Antibody recognition of the transcriptional regulator Xre

A helical leucine, met by both antibody chains, marks this site on the HTH-type transcriptional regulator Xre from Sporomusa. Nonpolar neighbors join it in a patch bordered by polar and charged residues.

Target sequence, possibly a single domain: MLGERLKQLREKKKLTQQEMANLLGIARGTYAHYEINSREPDNATLGRLADFFGVTTDELLGRQKNTQVDKEISQEELTKLFESLSPEEQKAFLIKHIIPILGDDHRSK

Starting antibody Fv: VH: EVQLVESGGGLVKPGGSLKLSCAASGFTFSYYDMSWVRQTPEKRLEWVAMIDYDESKKYYPDSVKGRFTISRDNAKNTLYLQMSSLRSEDTAMYYCARGLFAPAFDYWGQGTLVTVSA VL: DIQMTQSPASQSASLGESVTITCLASQTIDTNLAWYQQKPGKSPQLLIYAARVLQDGVPSRFSGSGSGTKFSFKISSLQAEDFVSYYCQQYNPDSSTFGGGTKLEIK

Modelled complex:
């Protein structure tokens, strides 16, 4: 959901809701309603949020490039499975699935 | 790549008029608030105009209010500053600037020089 | 109109030293403050927004702090390229004002 993504990204940058609202030029209450999904930003605001956080609008909206198979497994099940892996297996999973998304492959040219 | 390119600066006599342009590329221009910021020969930075992304609001400091008009053409990706009743203290390098959100400016053009002298 | 008083106007320092630049706002601006670097002949570049948050790509030797009316900008371990000018800026939806600037010169 958009609101959960906004909260995660804002907290990762260590910004308060008030500071985020000040950057957007809106009231804190309006921004807080974005984070709880009771209001939606317009397309321009969504585009600026995506640019600011360095993500796509699809990533911000929670649309992922996946198959229907991926939707059969809950986040809780995936978290438990990941936590059951050895540290070596956890590293292998992150290398295989996460690092290509973050762009580390650009070093391999 | 975000680019902002100002043009239209030059030499003008006191009381004269000049229109500055800023061509924007590399981003969705209609999403962003835009501003003009000038730098005087003494190196002071002064904000002189801002316009909302949808043209709904325009803001000016008292020093230029009534003399300067900011406008934009979102179809042409162009920002404008119409200056009139120019004074010698308006001599400055004029920068086009993109607001990060509100007017914290993450991208600036190279500037266009306006010189007002008799 | 919110006035920003930036000090010092100029500062001499040596490579490897640390310097601190201060901005005082005439009324509270919460954390609505940005810091800019300007190299000679170039336009300003954003370094810090929200008083403390580094713009992407800015080295960690730059830092900012403060809220309300008093703000500080610090450069740790000065590099040769850091001996340029710096400006603070308060930002609001309907107005903005800059500090008077600080020129940093090598001793």

All structures and binding outcomes here are computed estimates, and none has been measured. HC and LC mark heavy- and light-chain residues, and unmarked contact partners belong to the target. Numbering is sequential along each chain. Each candidate is built on and compared with the baseline, the best design so far, which changes only where stated.

1. HC tyrosine 53 to tryptophan accompanies HC leucine 100 to alanine. The tyrosine hydrogen-bonds to Asp42 and touches Ala44, while the leucine meets Phe52. The thing to know is that this pair weakens the predicted interaction. Tryptophan keeps only Ala44 and alanine merely grazes Arg48, so either lost contact could be responsible.

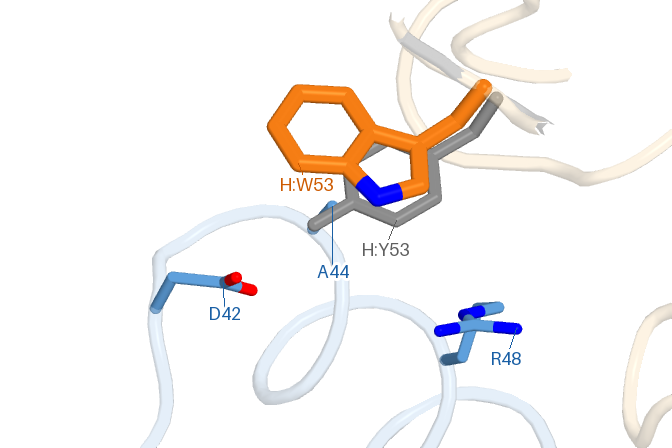
HC tyrosine 53 (gray) to tryptophan (orange), with target Asp42, Ala44 and Arg48 (blue). In every panel, a dashed line is a polar contact in that particular model; the text counts only contacts that most of the models share.

2. HC phenylalanine 101 to tryptophan joins HC alanine 102 to valine. The phenylalanine lies among Met20, Leu23, Leu24, Arg48, Leu49 and Phe52, and the alanine shares a backbone hydrogen bond with Leu23. In this candidate, modelled binding is weaker than in the baseline. That bond and the Met20 contact disappear, suggesting that the added bulk unseats the loop.

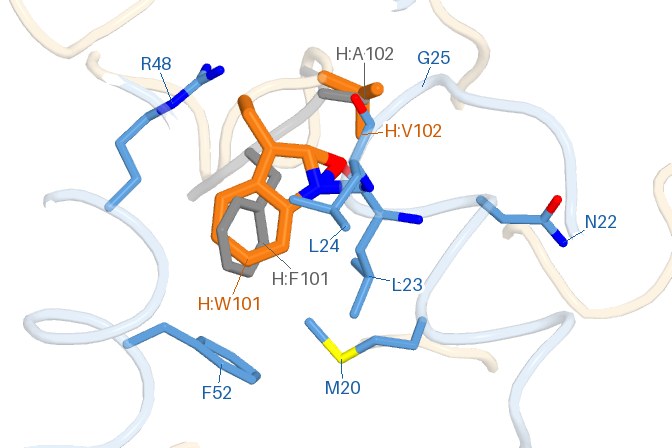
HC phenylalanine 101 to tryptophan and alanine 102 to valine, superimposed near target Met20, Leu23 and Phe52.

3. HC tyrosine 31 to phenylalanine comes with LC proline 93 to alanine. The tyrosine touches Ala44 and Gly47 and bonds through its backbone to Arg48; the proline brushes Gly25. By prediction, the pair appears neutral. Phenylalanine preserves the tyrosine's contacts, so the hydroxyl seems dispensable.

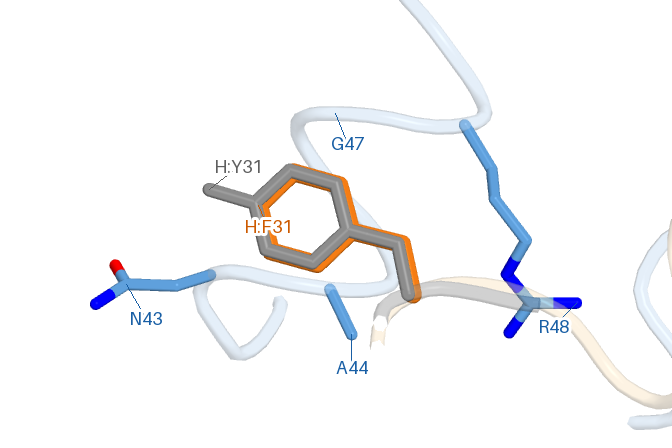
HC tyrosine 31 to phenylalanine, with target Ala44, Gly47 and Arg48.

4. HC phenylalanine 101 to isoleucine, in the nonpolar patch, is paired with LC threonine 31 to aspartate, where threonine hydrogen-bonds to Glu19. On evaluation, the replacements hurt computed binding. Isoleucine misses Met20 and Leu49, while aspartate takes over the Asn22 bond from LC Asn32 and may repel Glu19.

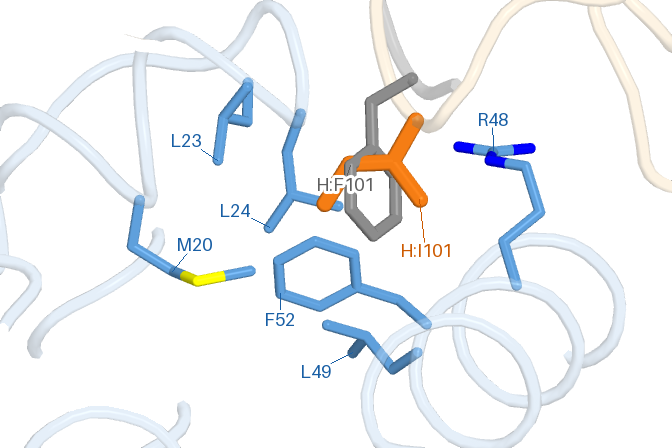
HC phenylalanine 101 to isoleucine, with target Met20, Leu23 and Leu49.

5. LC aspartate 56 to tyrosine and LC tyrosine 91 to alanine alter the partners of Lys13 and Leu23, respectively. They are expected to impair binding. Neither new residue holds a steady contact, so the cost plausibly reflects the lost Lys13 salt bridge, the lost Leu23 packing, or both.

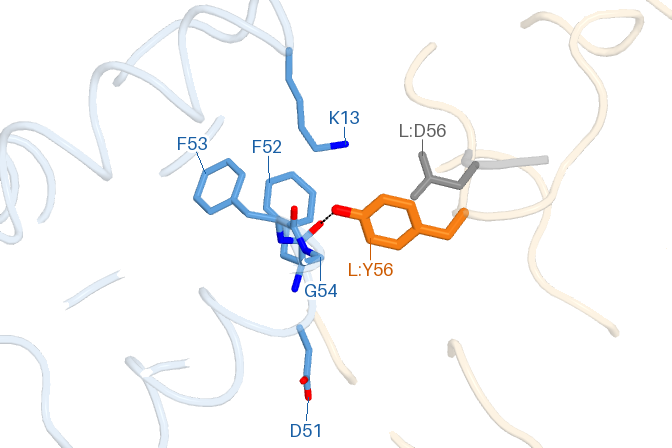
LC aspartate 56 to tyrosine, with target Lys13 and Phe52.

6. HC phenylalanine 101 to leucine, in the patch, accompanies LC arginine 52 to histidine. The arginine forms a salt bridge with Glu19 and bonds to the Lys14 backbone. The point to note is a stronger predicted interaction, and both replacements enter the baseline. Histidine hydrogen-bonds to Glu19 and rests against it. Leucine touches the same residues as isoleucine in candidate 4, so the difference may lie in side-chain shape or in the LC replacements.

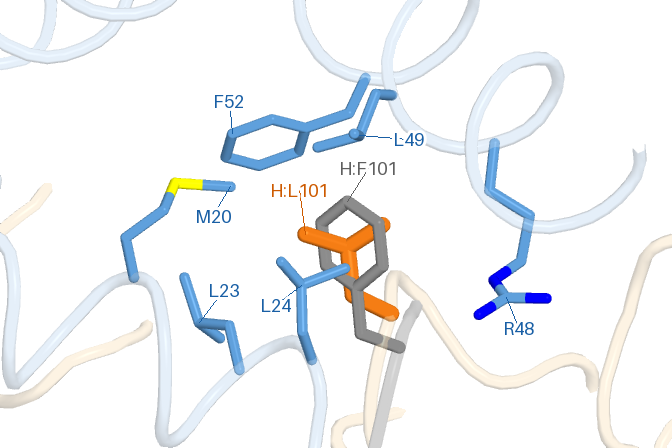
HC phenylalanine 101 to leucine, with target Leu23, Leu24 and Phe52.

7. LC asparagine 32 to aspartate joins LC valine 53 to glycine. The asparagine hydrogen-bonds to Asn22, and the valine touches Leu15. Here modelled binding is weaker than in the baseline. Aspartate keeps the bond but glycine loses Leu15, which points to lost packing, although the added charge may contribute.

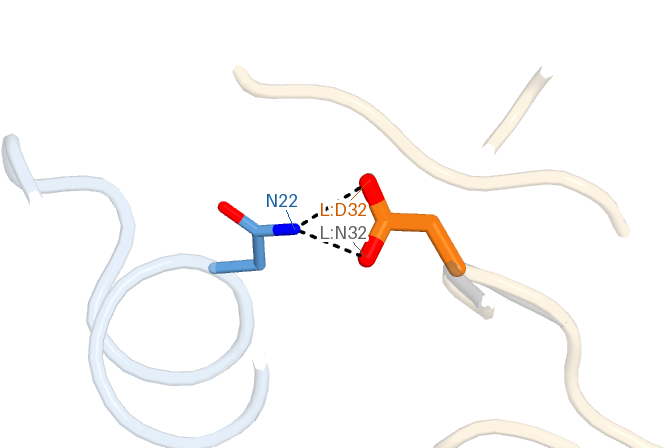
LC asparagine 32 to aspartate, with target Asn22.

8. LC threonine 31 to aspartate comes with LC aspartate 56 to glutamate, changing partners of Glu19 and Lys13. By calculation, the pair appears to compromise binding severely. Glutamate retains the Lys13 salt bridge, leaving repulsion between the new aspartate and Glu19 as the likelier cause. LC Tyr49 also loses Leu15.

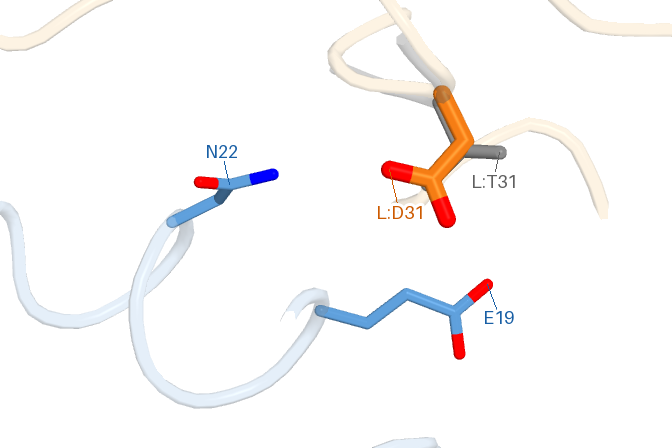
LC threonine 31 to aspartate, with target Glu19 and Asn22.

9. LC alanine 50 to valine is paired with LC tyrosine 91 to histidine. The alanine skims Leu15 and Glu19, and the tyrosine lies against Leu23. When evaluated, the pair hurts predicted binding. Valine packs against all of these, but histidine scarcely reaches Leu23 and LC Tyr49 loses Leu15. The lost aromatic packing may outweigh the gain.

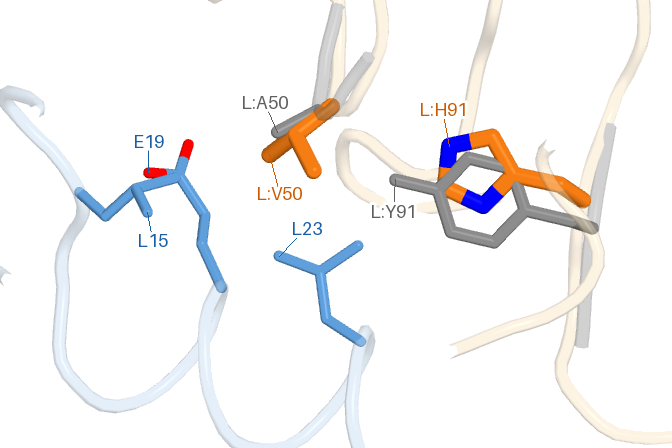
LC alanine 50 to valine and tyrosine 91 to histidine, with target Leu15, Glu19 and Leu23.

10. HC leucine 101 to methionine accompanies LC valine 53 to leucine. The old leucine touches Leu23, Leu24, Arg48 and Phe52, and the valine touches Leu15. The pair probably impairs binding, as modelled. Those contacts survive and methionine adds Leu49, but LC Tyr49 loses Leu15, perhaps through crowding.

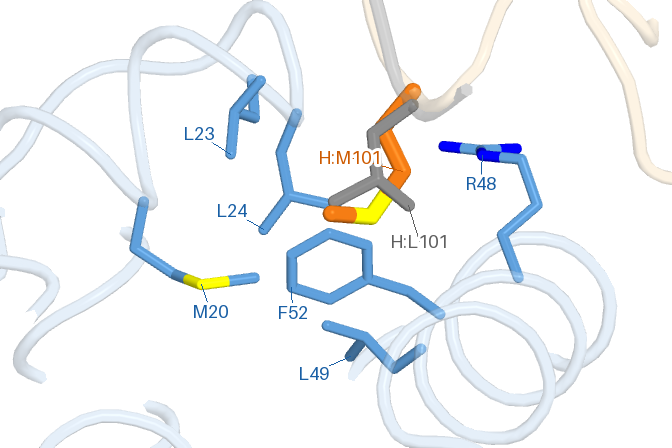
HC leucine 101 to methionine, with target Leu23, Leu49 and Phe52.

11. HC leucine 100 to methionine joins HC proline 103 to leucine. The old leucine meets Phe52, while the proline has no steady partner. What matters is that the pair strengthens the predicted interaction and is carried forward. Methionine adds Leu23, and HC Leu101 gains Met20, Leu49 and a backbone bond to Arg48. HC Leu103 bonds backbone to backbone with Leu23, plausibly through the amide hydrogen that proline lacks.

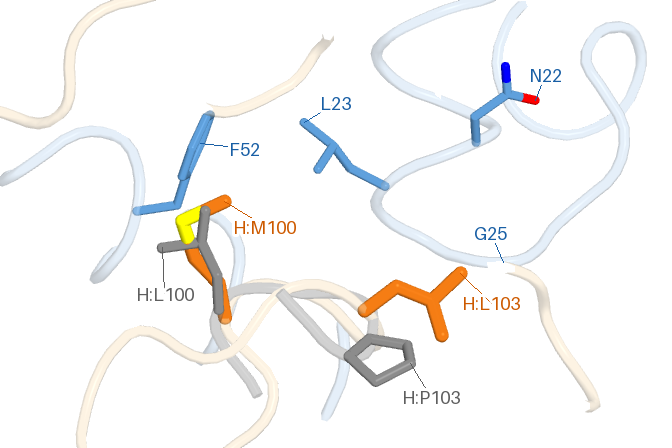
HC leucine 100 to methionine and proline 103 to leucine, with target Leu23 and Phe52.

12. HC leucine 103 to valine and LC valine 53 to glutamine change partners of Leu23 and Leu15. In this candidate, computed binding is about as strong as in the baseline. Both contacts persist and glutamine adds Lys13, perhaps offsetting packing lost by HC Met100 and HC Leu101.

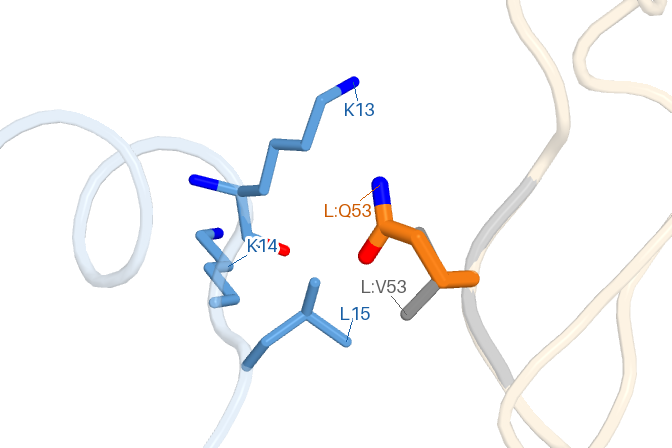
LC valine 53 to glutamine, superimposed near target Lys13, Lys14 and Leu15.

13. HC alanine 102 to isoleucine comes with LC tyrosine 49 to threonine. The alanine bonds to Leu23 and touches Leu24; the framework tyrosine spans Leu15, Leu23 and Phe52. By prediction, binding appears greatly compromised. Isoleucine adds packing, but threonine only grazes Leu23 and HC Leu103 loses its backbone bond. The missing ring is a likely cause.

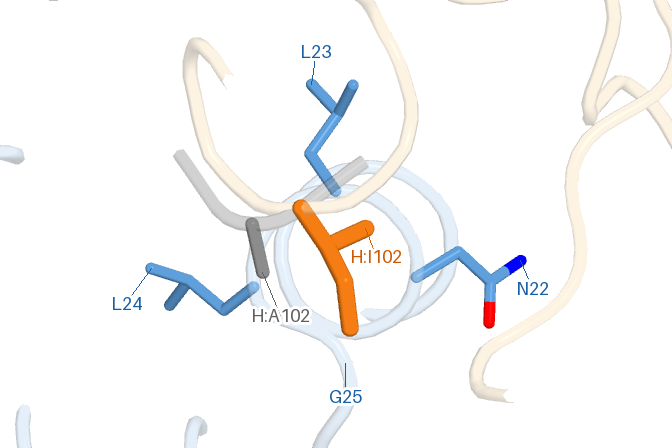
HC alanine 102 to isoleucine, with target Leu23, Leu24 and Gly25.

14. HC tyrosine 53 to arginine accompanies HC leucine 101 to valine. The tyrosine bonds to Asp42, and the leucine reaches across the patch. On evaluation, the pair hurts modelled binding badly. Arginine forms a salt bridge with Asp42 but approaches Arg48, while valine stops packing against Met20, Arg48 and Leu49. Repulsion and shorter reach may both count.

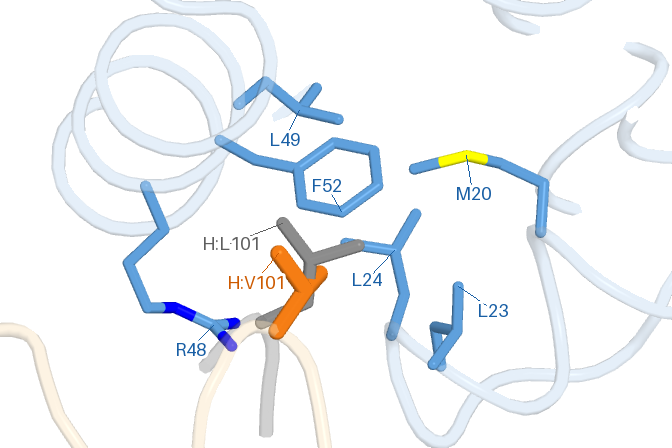
HC leucine 101 to valine, with target Met20, Arg48 and Leu49.

15. HC leucine 103 to glutamine joins LC aspartate 94 to asparagine. The leucine shares a backbone bond with Leu23, and the aspartate has no lasting contact. The pair is expected to improve binding and becomes the baseline. Glutamine keeps the bond and adds packing against Leu23, a possible explanation. Asparagine gains no partner, though removing a charge could act at a distance.

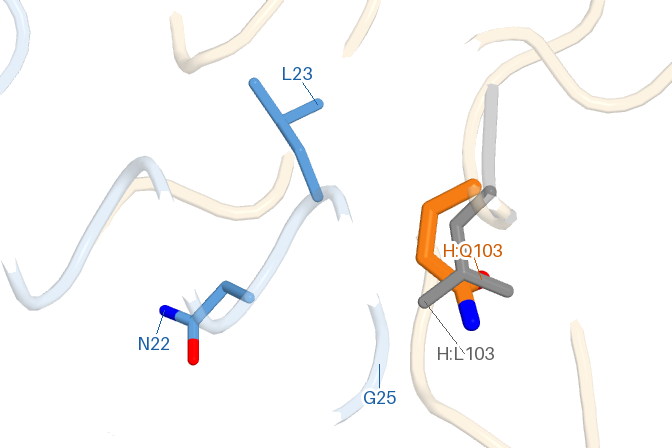
HC leucine 103 to glutamine, with target Asn22, Leu23 and Gly25.

16. HC alanine 102 to tyrosine is paired with HC alanine 104 to valine. The former alanine meets Leu23 and Leu24, and the latter has no steady partner. The finding is an essentially unchanged predicted interaction. Tyrosine keeps the backbone bond and adds Gly25, possibly balancing the Leu23 contacts lost by HC Met100 and HC Gln103.

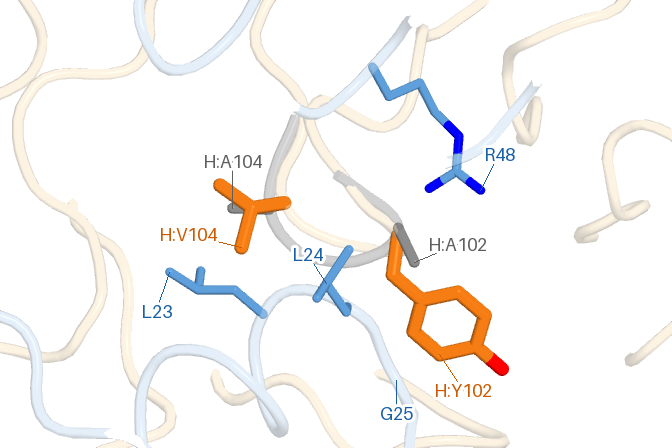
HC alanine 102 to tyrosine and alanine 104 to valine, with target Leu23, Leu24 and Gly25.

17. HC leucine 101 to valine comes with HC glutamine 103 to phenylalanine. The leucine spans the patch, and the glutamine holds Leu23. In this candidate, modelled binding is far weaker than in the baseline. Valine retains only Leu23 and Leu24, phenylalanine finds no steady contact, and the backbone bonds to Leu23 vanish, suggesting that the loop loses its seating.

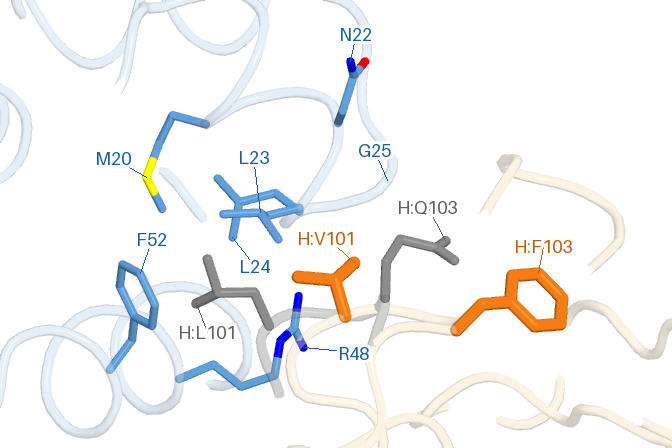
HC leucine 101 to valine and glutamine 103 to phenylalanine, with target Leu23, Leu24 and Phe52.

Candidate 15 is the best overall, with a confidently modelled interface and far better predicted binding than the start. It carries HC Met100, HC Leu101, HC Gln103, LC His52 and LC Asn94.

Final sequence: VH: EVQLVESGGGLVKPGGSLKLSCAASGFTFSYYDMSWVRQTPEKRLEWVAMIDYDESKKYYPDSVKGRFTISRDNAKNTLYLQMSSLRSEDTAMYYCARGMLAQAFDYWGQGTLVTVSA VL: DIQMTQSPASQSASLGESVTITCLASQTIDTNLAWYQQKPGKSPQLLIYAAHVLQDGVPSRFSGSGSGTKFSFKISSLQAEDFVSYYCQQYNPNSSTFGGGTKLEIK

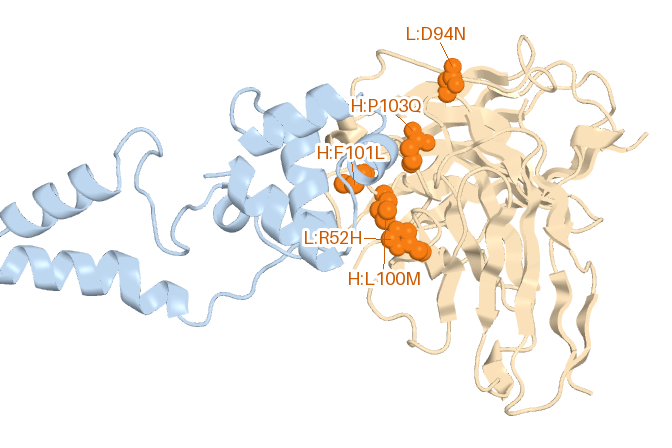
The final complex, with the target pale blue, the antibody pale orange and the replaced side chains as orange spheres.

The predictions favor a third HC loop fitted closely around target Leu23, although paired replacements leave individual contributions uncertain. HC Leu101 fills the nonpolar patch, HC Met100 spans Leu23 and Phe52, and HC positions 102 and 103 supply backbone hydrogen bonds while accepting several side chains. Aromatic LC Tyr49 and LC Tyr91 complete the packing, with a side chain at LC 53 covering Leu15.

At the rim, the favored partners are uncharged hydrogen-bonding residues for target Glu19 (LC Thr31 and LC His52) and Asp42 (HC Tyr53), and an acid at LC 56 for Lys13. The predictions argue against valine at HC 101, aspartate at LC 31, stripping away the LC tyrosine rings, and disturbing the backbone bond between HC 102 and target Leu23.